Notebook on a 72-residue minibinder for a bacterial helix-turn-helix protein

The target is a DNA-binding helix-turn-helix protein from bacteria, and the sequence used here may be only one domain of it. Proteins of this class typically grip DNA with one helix of the motif.

Target sequence: MLKLDKQDSVFKALSDPKRREILDLLSIKPKTTGEICSHFKSLDRCTVMQHLKVLEHAGLLIVKSRTDSMELFRPCPHSGNL

The starting design is a minibinder with two long helices joined by a short, arginine-rich stretch.

Starting design: QQSELEELIAMMLALLIAAFEELIREERRNGGRRNGRRSAERRRNALRLIAWLITRIRSFIEALEREEEEQN

Predicted starting complex, target first:
């Protein structure tokens, strides 16, 4: 996989202000899908879920399957990501 | 290990450069005009992305400094 493809995917994911807002929410603490959806009162759940899928595919968040909660991808200090 | 840090720095720089290139592209397209609503929105979005990226980079740098202090 080319490095430019990963960079482009991350850039496109970050170009939407709602996705940046989701990442800001998760920078404070992990949240459930329901908590994230509640924050966006004017967006339907399907739209929020599409945003979350884009962020996950770009590698910017992970899903903890036991709790169905989202958190920022948290790199090791020696091999870190955003 | 060294290459992983270099890749992260390169990614942060590439994202910041791409955001600035978007802003420069919008300024050239308008030729100094400010009448386009969609053009103004794209310019604002680029500026907000730049500001957001700077904040995230600052947080990353602060985390690295904190780890360095704890190791000493």
């Amino acid at each position: 996989m080319l490095k430019l493809d990963k960079q482009d995917s991350v850039f496109k994911a970050l170009s939407d202000p709602k996705r940046r807002e989701i990442l800001d929410l998760l920078s404070i603490k992990p949240k459930t899908t329901g908590e994230i959806c509640s924050h966006f009162k004017s967006l339907d759940r399907c739209t929020v879920m599409q945003h979350l899928k884009v962020l996950e595919h770009a590698g910017l968040l992970i899903v903890k399957s036991r709790t169905d909660s989202m958190e920022l991808f948290r790199p090791c200090p020696h091999s870190g990501n955003l | 290990q060294q290459s992983e840090l270099e890749e992260l720095i390169a990614m942060m720089l590439a994202l910041l450069i791409a955001a600035f290139e978007e802003l420069i592209r919008e300024e050239r397209r308008n030729g100094g005009r400010r009448n386009g609503r969609r053009s103004a929105e794209r310019r604002r979005n680029a500026l907000r992305l730049i500001a957001w990226l700077i904040t995230r980079i600052r947080s990353f740098i602060e985390a690295l400094e904190r780890e360095e202090e704890e190791q000493n």

Helix 1 of the binder lays Met11 on the target's Lys6 and Gln7, Leu15 on Val10 and Phe11, and Ala18 on Phe11. Helix 2 sets Leu49 against the target's Phe11, Leu14 and Arg20. Further along, binder Trp52 covers Leu14, Arg20 and Leu23 and hydrogen-bonds to Asp24, while binder Arg56 forms a salt bridge with that same Asp24. The centre is therefore greasy, with charged and polar groups around it. Every effect on binding described here comes from a structure prediction model, not from a laboratory measurement.

The first variant is L8Y + R48D, and it ranks better than the starting design. Binder residue 8, on helix 1, only grazes the target's Leu82 as leucine; as tyrosine it lies against Pro75. Residue 48, on helix 2, stays at the edge of the target's Arg20 before and after, though its charge flips from matching that arginine to opposing it. A likely reason for the gain is the new contact between the tyrosine ring and the proline, but the two mutations are not separated. Both are carried forward in the working design.

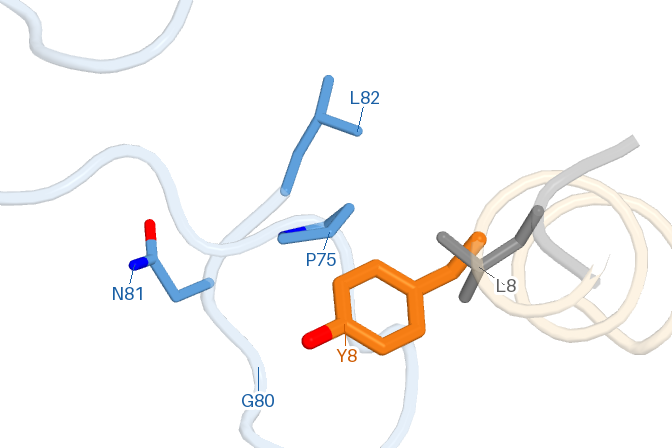
L8Y in close-up, with the old side chain gray, the new one orange and target residues Pro75, Gly80, Asn81 and Leu82 blue. Here and below, any dashes link polar atoms that lie close in one sampled model; the text follows the consensus of the predictions, so the two can differ.

Next comes E4V + M11D + W52Q, which ranks far worse than the working design. Before the change, binder Glu4 rests on the target's Pro77, Met11 covers Lys6, Gln7 and Val10, and Trp52 fills the space by Leu14, Arg20 and Leu23 while bonding to Asp24. The model finds no placement of this variant that it trusts, so there are no new contacts to compare. Swapping a large aromatic and a greasy side chain for polar ones probably weakens the predicted interface, though the share of each mutation is unknown. The working design stays as it was.

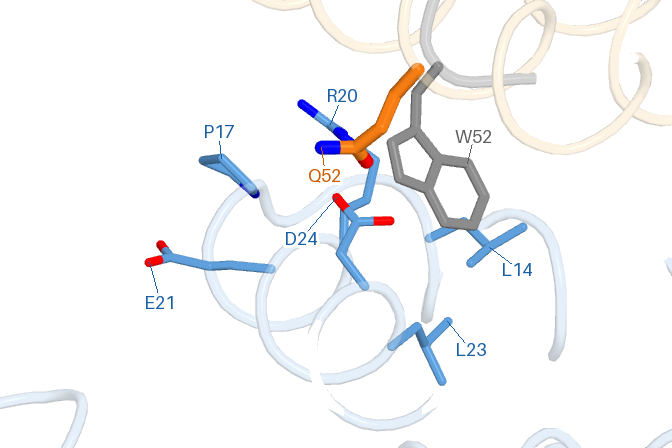
W52Q in close-up, the variant laid onto the earlier design's pose, with target residues Leu14, Arg20, Leu23 and Asp24 among those drawn.

A18R + L49M ranks better. On helix 1, binder Ala18 touches the target's Phe11; Arg18 keeps that contact and adds a salt bridge to Asp8. On helix 2, Met49 holds on to the target's Phe11 and Leu14 but gives up Arg20. Nearby, the unchanged binder Asn45 now hydrogen-bonds to Arg20 and to the backbone of Ser15. The opposite charges of Arg18 and Asp8 offer a plausible reason for the gain, with the role of Met49 left open. Both mutations join the working design.

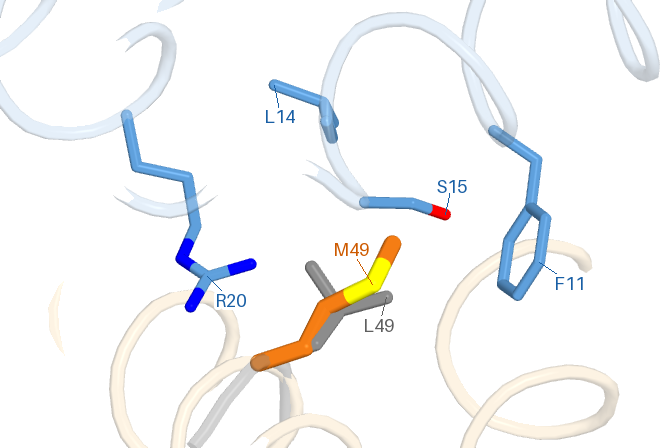
L49M in close-up, with target residues Phe11, Leu14, Ser15 and Arg20.

With Q1E + E4A, the variant ranks level with the working design. Binder Gln1, in the loop ahead of helix 1, sits against the target's His78, and Glu1 is left with only a light touch there. Residue 4 makes a slight contact either way, with the target's Pro77 as glutamate and with Ser79 as alanine. So little contact is at stake that a flat result is unsurprising. Neither mutation is kept.

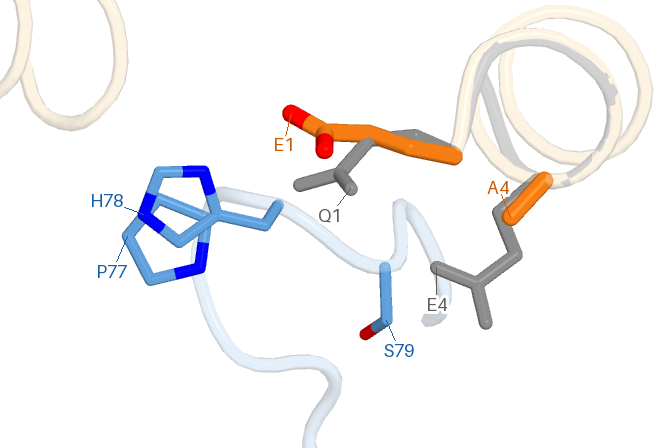
Q1E and E4A in close-up, with target residues Pro77, His78 and Ser79.

L15A + F60M + L64S ranks worse. Binder Leu15, on helix 1, spans the target's Val10 and Phe11, whereas Ala15 reaches only Phe11. On helix 2, Phe60 loses a faint contact with Gly80, and Leu64 loses a firmer one with His78. The binder also shifts, bringing Leu5 onto the target's Pro75 and Tyr8 onto Phe73, which evidently does not make up the difference. Lost greasy surface is the likely cause, shared among the three in unknown proportion. The working design is unchanged.

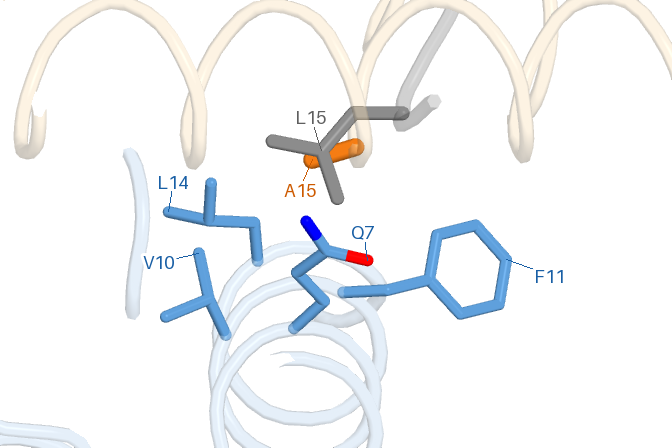
L15A in close-up, with target residues Gln7, Val10, Phe11 and Leu14.

The variant Y8Q + M49V ranks far worse. In this round's model of the working design, binder Tyr8 makes only light contact with the target's Asn81 and Leu82, and Gln8 moves onto Cys76. Val49 still lies on Phe11 and Leu14, as Met49 does. Elsewhere, binder Met11 lets go of the target's Gln7 and Val10. These changes do not account for so large a drop, and the two mutations cannot be told apart. The working design stands.

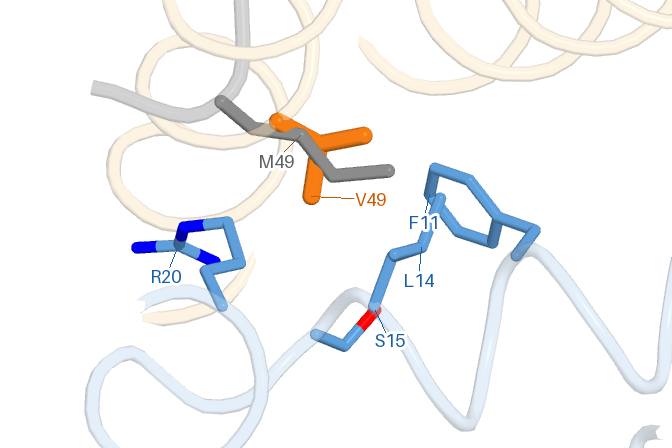
M49V in close-up, with target residues Phe11, Leu14, Ser15 and Arg20.

Q1S + F60L + A63E ranks better. Binder residue 1 trades its contact with the target's His78 for one with Ser79, and its backbone now hydrogen-bonds to the backbone of Cys76. On helix 2, Phe60 merely brushes Gly80, while Leu60 settles on Pro75; Glu63 gains a slight touch on Pro77. The binder shifts as well: Leu5 reaches Pro75 and Tyr8 reaches Phe73, at the price of the salt bridge between binder Arg56 and the target's Asp24. Better greasy contact around Pro75 may outweigh that loss. All three mutations enter the working design, and no one of them can be credited alone.

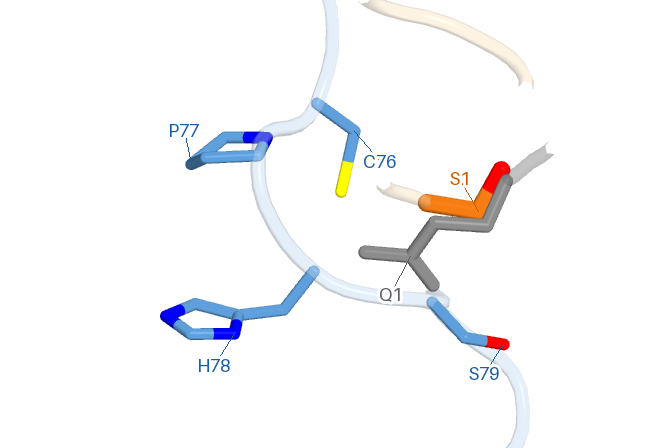
Q1S in close-up, the old binder laid onto the new pose, with target residues Cys76, Pro77, His78 and Ser79.

Against this updated working design, M11K + A14N ranks worse. Binder Met11 rests on the target's Val10; Lys11 leaves it and just reaches Gln7. Residue 14, also on helix 1, has the same marginal contact with Gln7 as alanine or asparagine. A charged side chain is a poor match for a valine, which probably explains much of the decline. Neither mutation is retained.

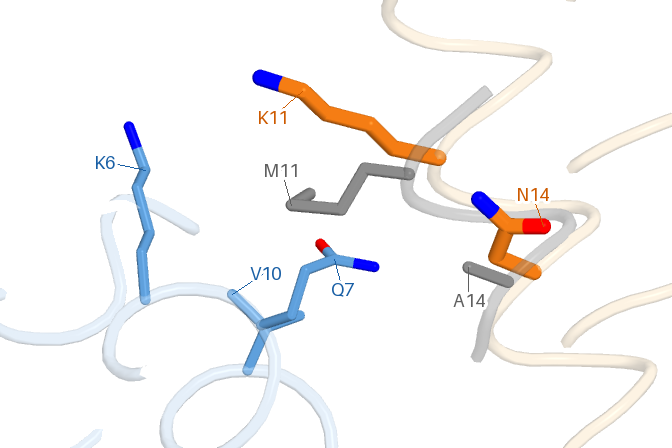
M11K and A14N in close-up, with target residues Lys6, Gln7 and Val10.

Q2K + N45V + E67Q ranks far worse. At the end of helix 2, binder Glu67 lies on the target's Pro77 and hydrogen-bonds to His78. Gln67 stays on Pro77, but its side chain bonds to that residue's backbone instead. Lys2 loses a faint contact with Cys76, and residue 45 drifts from the edge of Arg20 to the edge of Ser15. Losing the polar link to His78 is a possible factor, though the contacts alone do not explain the size of the fall. The working design carries on unaltered.

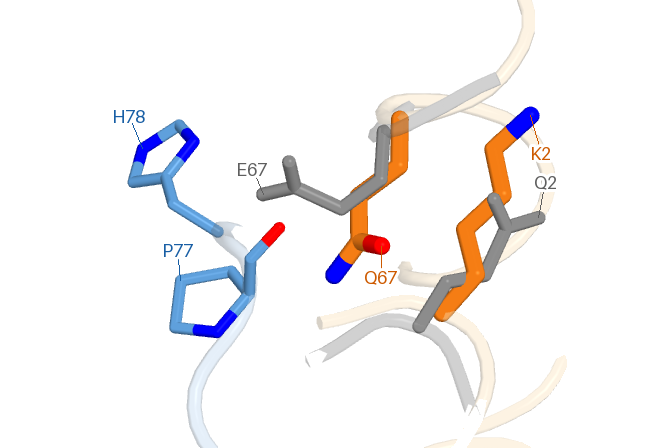
E67Q and Q2K in close-up, with target residues Pro77 and His78.

The pair E4M + Y8M ranks worse. Residue 4 sits on the target's Pro75 as glutamate and as methionine. Binder Tyr8 touches both Phe73 and Pro75; Met8 keeps the proline but exchanges Phe73 for Leu82. Binder Glu67, though unmutated, also comes away from Pro77. Loss of the aromatic ring beside Phe73 is a reasonable suspect. The working design is kept.

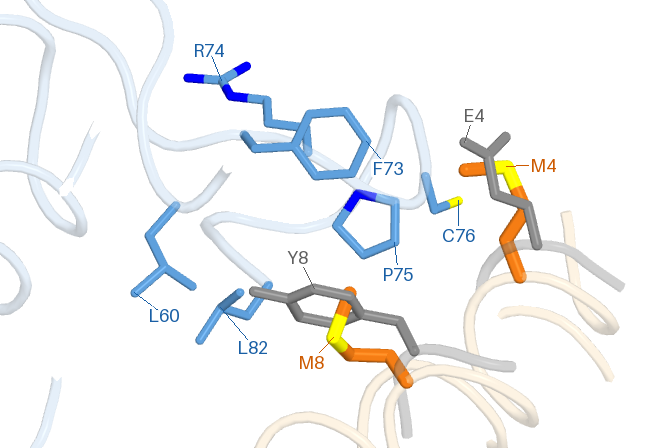
E4M and Y8M in close-up, with target residues Phe73, Pro75 and Leu82 among those drawn.

Q2D + A14L + E70D ranks about even with the working design. All three positions lie at the margin. Binder Gln2 and Glu70 have faint contacts with the target's Cys76 and His78, and both vanish; Leu14 adds a light touch on Leu2 to the one on Gln7. With so little contact gained or lost, a neutral result makes sense. None of the three is adopted.

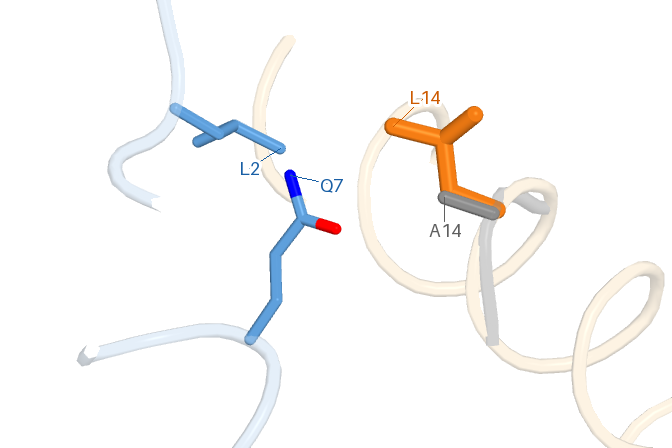
A14L in close-up, with target residues Leu2 and Gln7.

Y8M + M49L ranks worse. This time Met8 stays on the target's Phe73 and gives up Pro75. Leu49 keeps Phe11 and Leu14 but swaps Ser15 for Arg20, and binder Met11 slides from Val10 to Gln7. Methionine has no ring to set against this aromatic and proline surface, which may count against it, but the change at residue 49 could contribute equally. The working design remains in place.

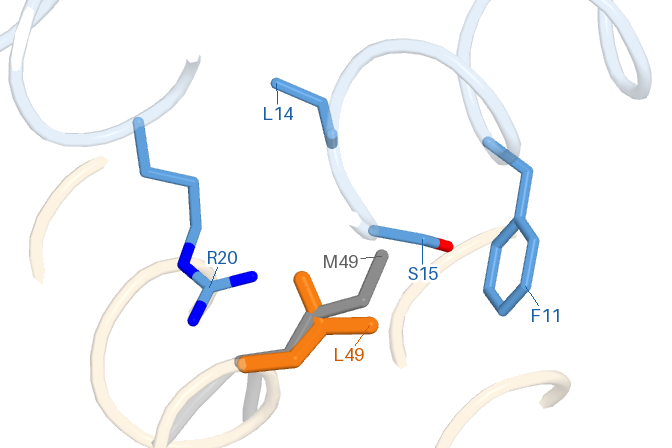
M49L in close-up, with target residues Phe11, Leu14, Ser15 and Arg20.

For D48N + L60F + E70A, the variant again ranks worse. Residue 60 rests on the target's Pro75 as either leucine or phenylalanine, and residue 48 keeps its slight contact with Arg20. Ala70 loses a faint touch on His78. Around them, binder Met11 moves from Val10 to Gln7, and Leu15 leaves Gln7. Asn48 lacks the negative charge that could favor Arg20, but the contacts do not settle which mutation matters. Nothing is carried forward.

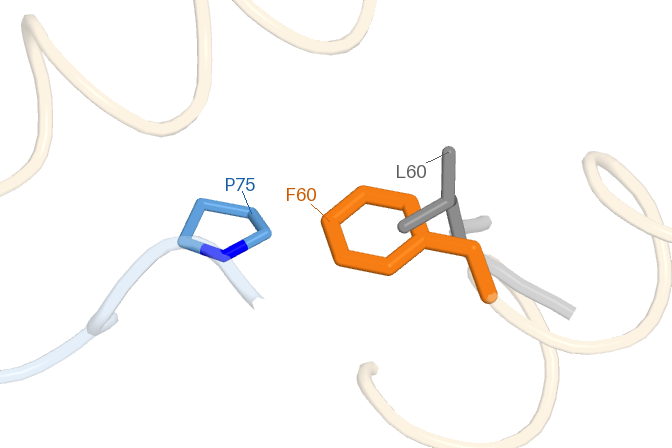
L60F in close-up, with target residue Pro75.

E4D + L5K + M11K ranks far worse. All three lie on helix 1, and each loosens its hold: Asp4 and Lys5 only skim the target's Pro75, where Glu4 and Leu5 sit firmly, and Lys11 gives up Val10 for a light touch on Gln7. Two greasy side chains have become charged ones on a largely greasy surface, a likely source of the predicted loss. The working design is untouched.

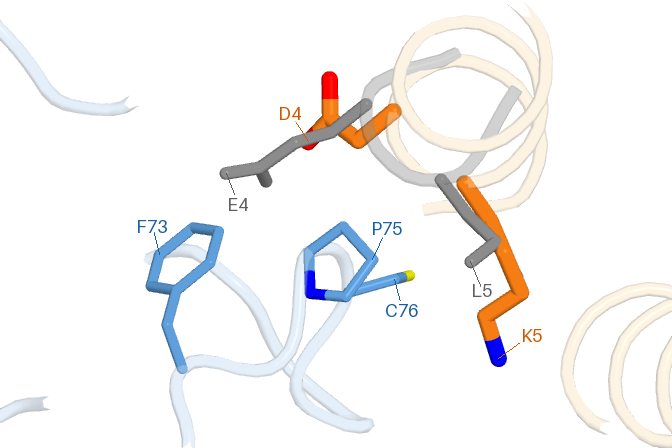
E4D and L5K in close-up, with target residues Phe73, Pro75 and Cys76.

A19R + M49H also ranks far worse. In the working design, binder Ala19 grazes the target's Phe11, while Met49 covers Phe11, Leu14 and Ser15. The variant has no placement the model trusts, so its contacts cannot be read. A bulky charged residue and a more polar one beside the greasy centre plausibly disturb it, in proportions that remain unknown. Both mutations are dropped.

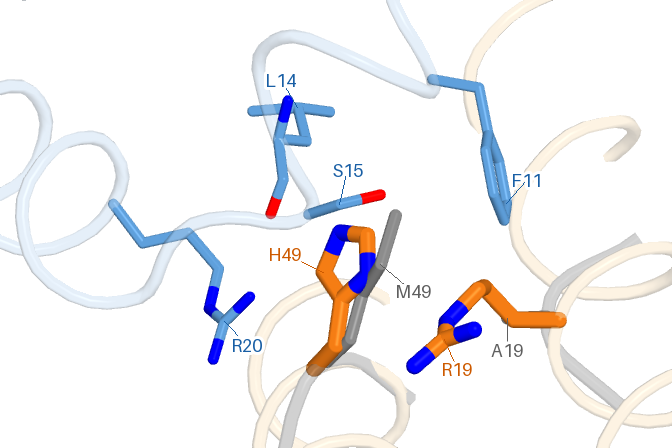
M49H and A19R in close-up, the variant laid onto the earlier design's pose, with target residues Phe11, Leu14, Ser15 and Arg20.

E4P + E22A ranks on a par with the working design. Pro4 leaves the target's Pro75 for Cys76 and Ser79. Farther along helix 1, Ala22 is too short to keep Glu22's contact with Phe11. Binder Gln71 picks up a hydrogen bond to His78. These gains and losses may roughly cancel. The working design is not replaced.

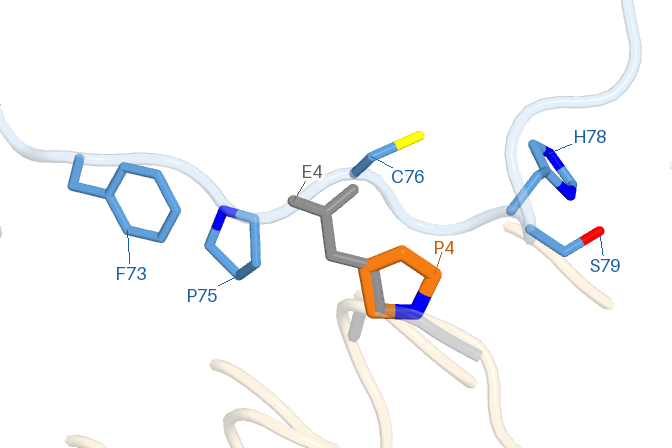
E4P in close-up, with target residues Phe73, Pro75, Cys76, His78 and Ser79.

L15E + L60M + E63K ranks far worse. Glu15 still lies on the target's Val10 and Phe11, adds Leu14, and its side chain hydrogen-bonds to the backbone of Phe11, yet it loses Gln7. Met60 drops Pro75 altogether, and Lys63 moves from the edge of Pro77 to the edge of Arg74, a like charge. Placing a charge among greasy residues may cost more than the new bond returns, but the other two mutations could share the blame. The working design holds.

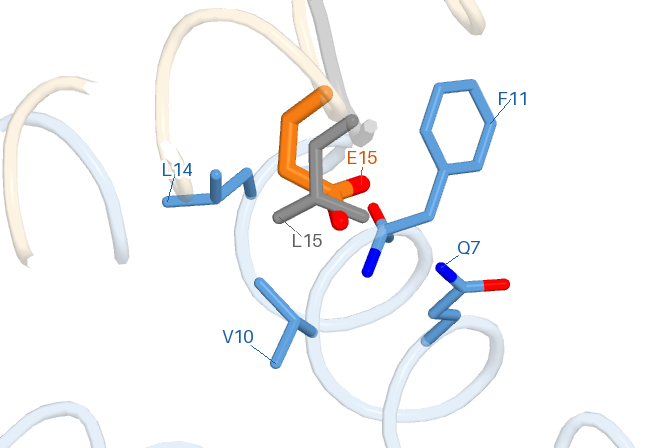
L15E in close-up, with target residues Gln7, Val10, Phe11 and Leu14.

The best design overall is therefore the one reached with Q1S + F60L + A63E, which also carries L8Y, R48D, A18R and L49M. It ranks far better than the starting design, and its predicted interface is a confident one.

Final design: SQSELEEYIAMMLALLIRAFEELIREERRNGGRRNGRRSAERRRNALDMIAWLITRIRSLIEELEREEEEQN

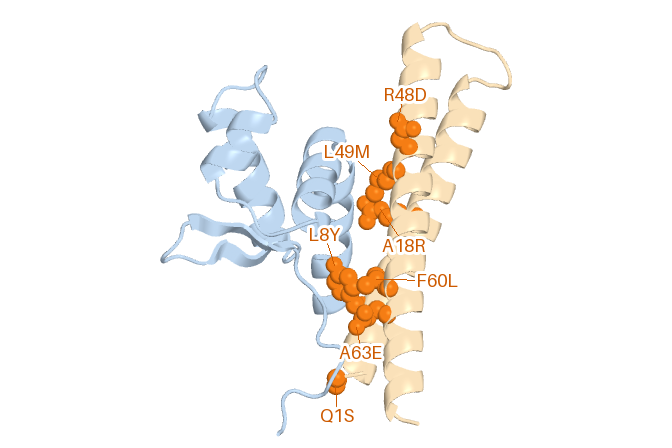
The whole final complex, with the target pale blue, the binder pale orange and the side chains that differ from the start shown as orange spheres.

What this target wants, as far as the predictions go, is a greasy ridge with selected polar contacts around it. Every variant joins at least two mutations, so these lessons are leanings rather than proofs. At the centre, binder positions 11, 15 and 49 face the target's Val10, Phe11 and Leu14. The predictions favor methionine at 11, leucine at 15 and methionine at 49. Variants with lysine or aspartate at 11, alanine or glutamate at 15, or leucine, valine or histidine at 49 all rank lower. Trp52 belongs to the same surface, and the one variant that replaces it fares badly.

Around the target's Phe73 and Pro75, the predictions favor tyrosine at binder position 8, and leucine at 5 and 60. Glutamine or methionine at 8, lysine at 5, and phenylalanine or methionine at 60 all appear in lower-ranked variants.

Charge seems to help where the target offers a partner: Arg18 beside Asp8, and perhaps Asp48 near Arg20. Glu67, which meets His78, is also worth keeping. Positions 2, 4, 14, 22 and 70 look more forgiving, since each accepts at least one change in a variant that ranks level. The main thing to avoid is putting charged or strongly polar side chains against the greasy centre, even when they can form a new hydrogen bond.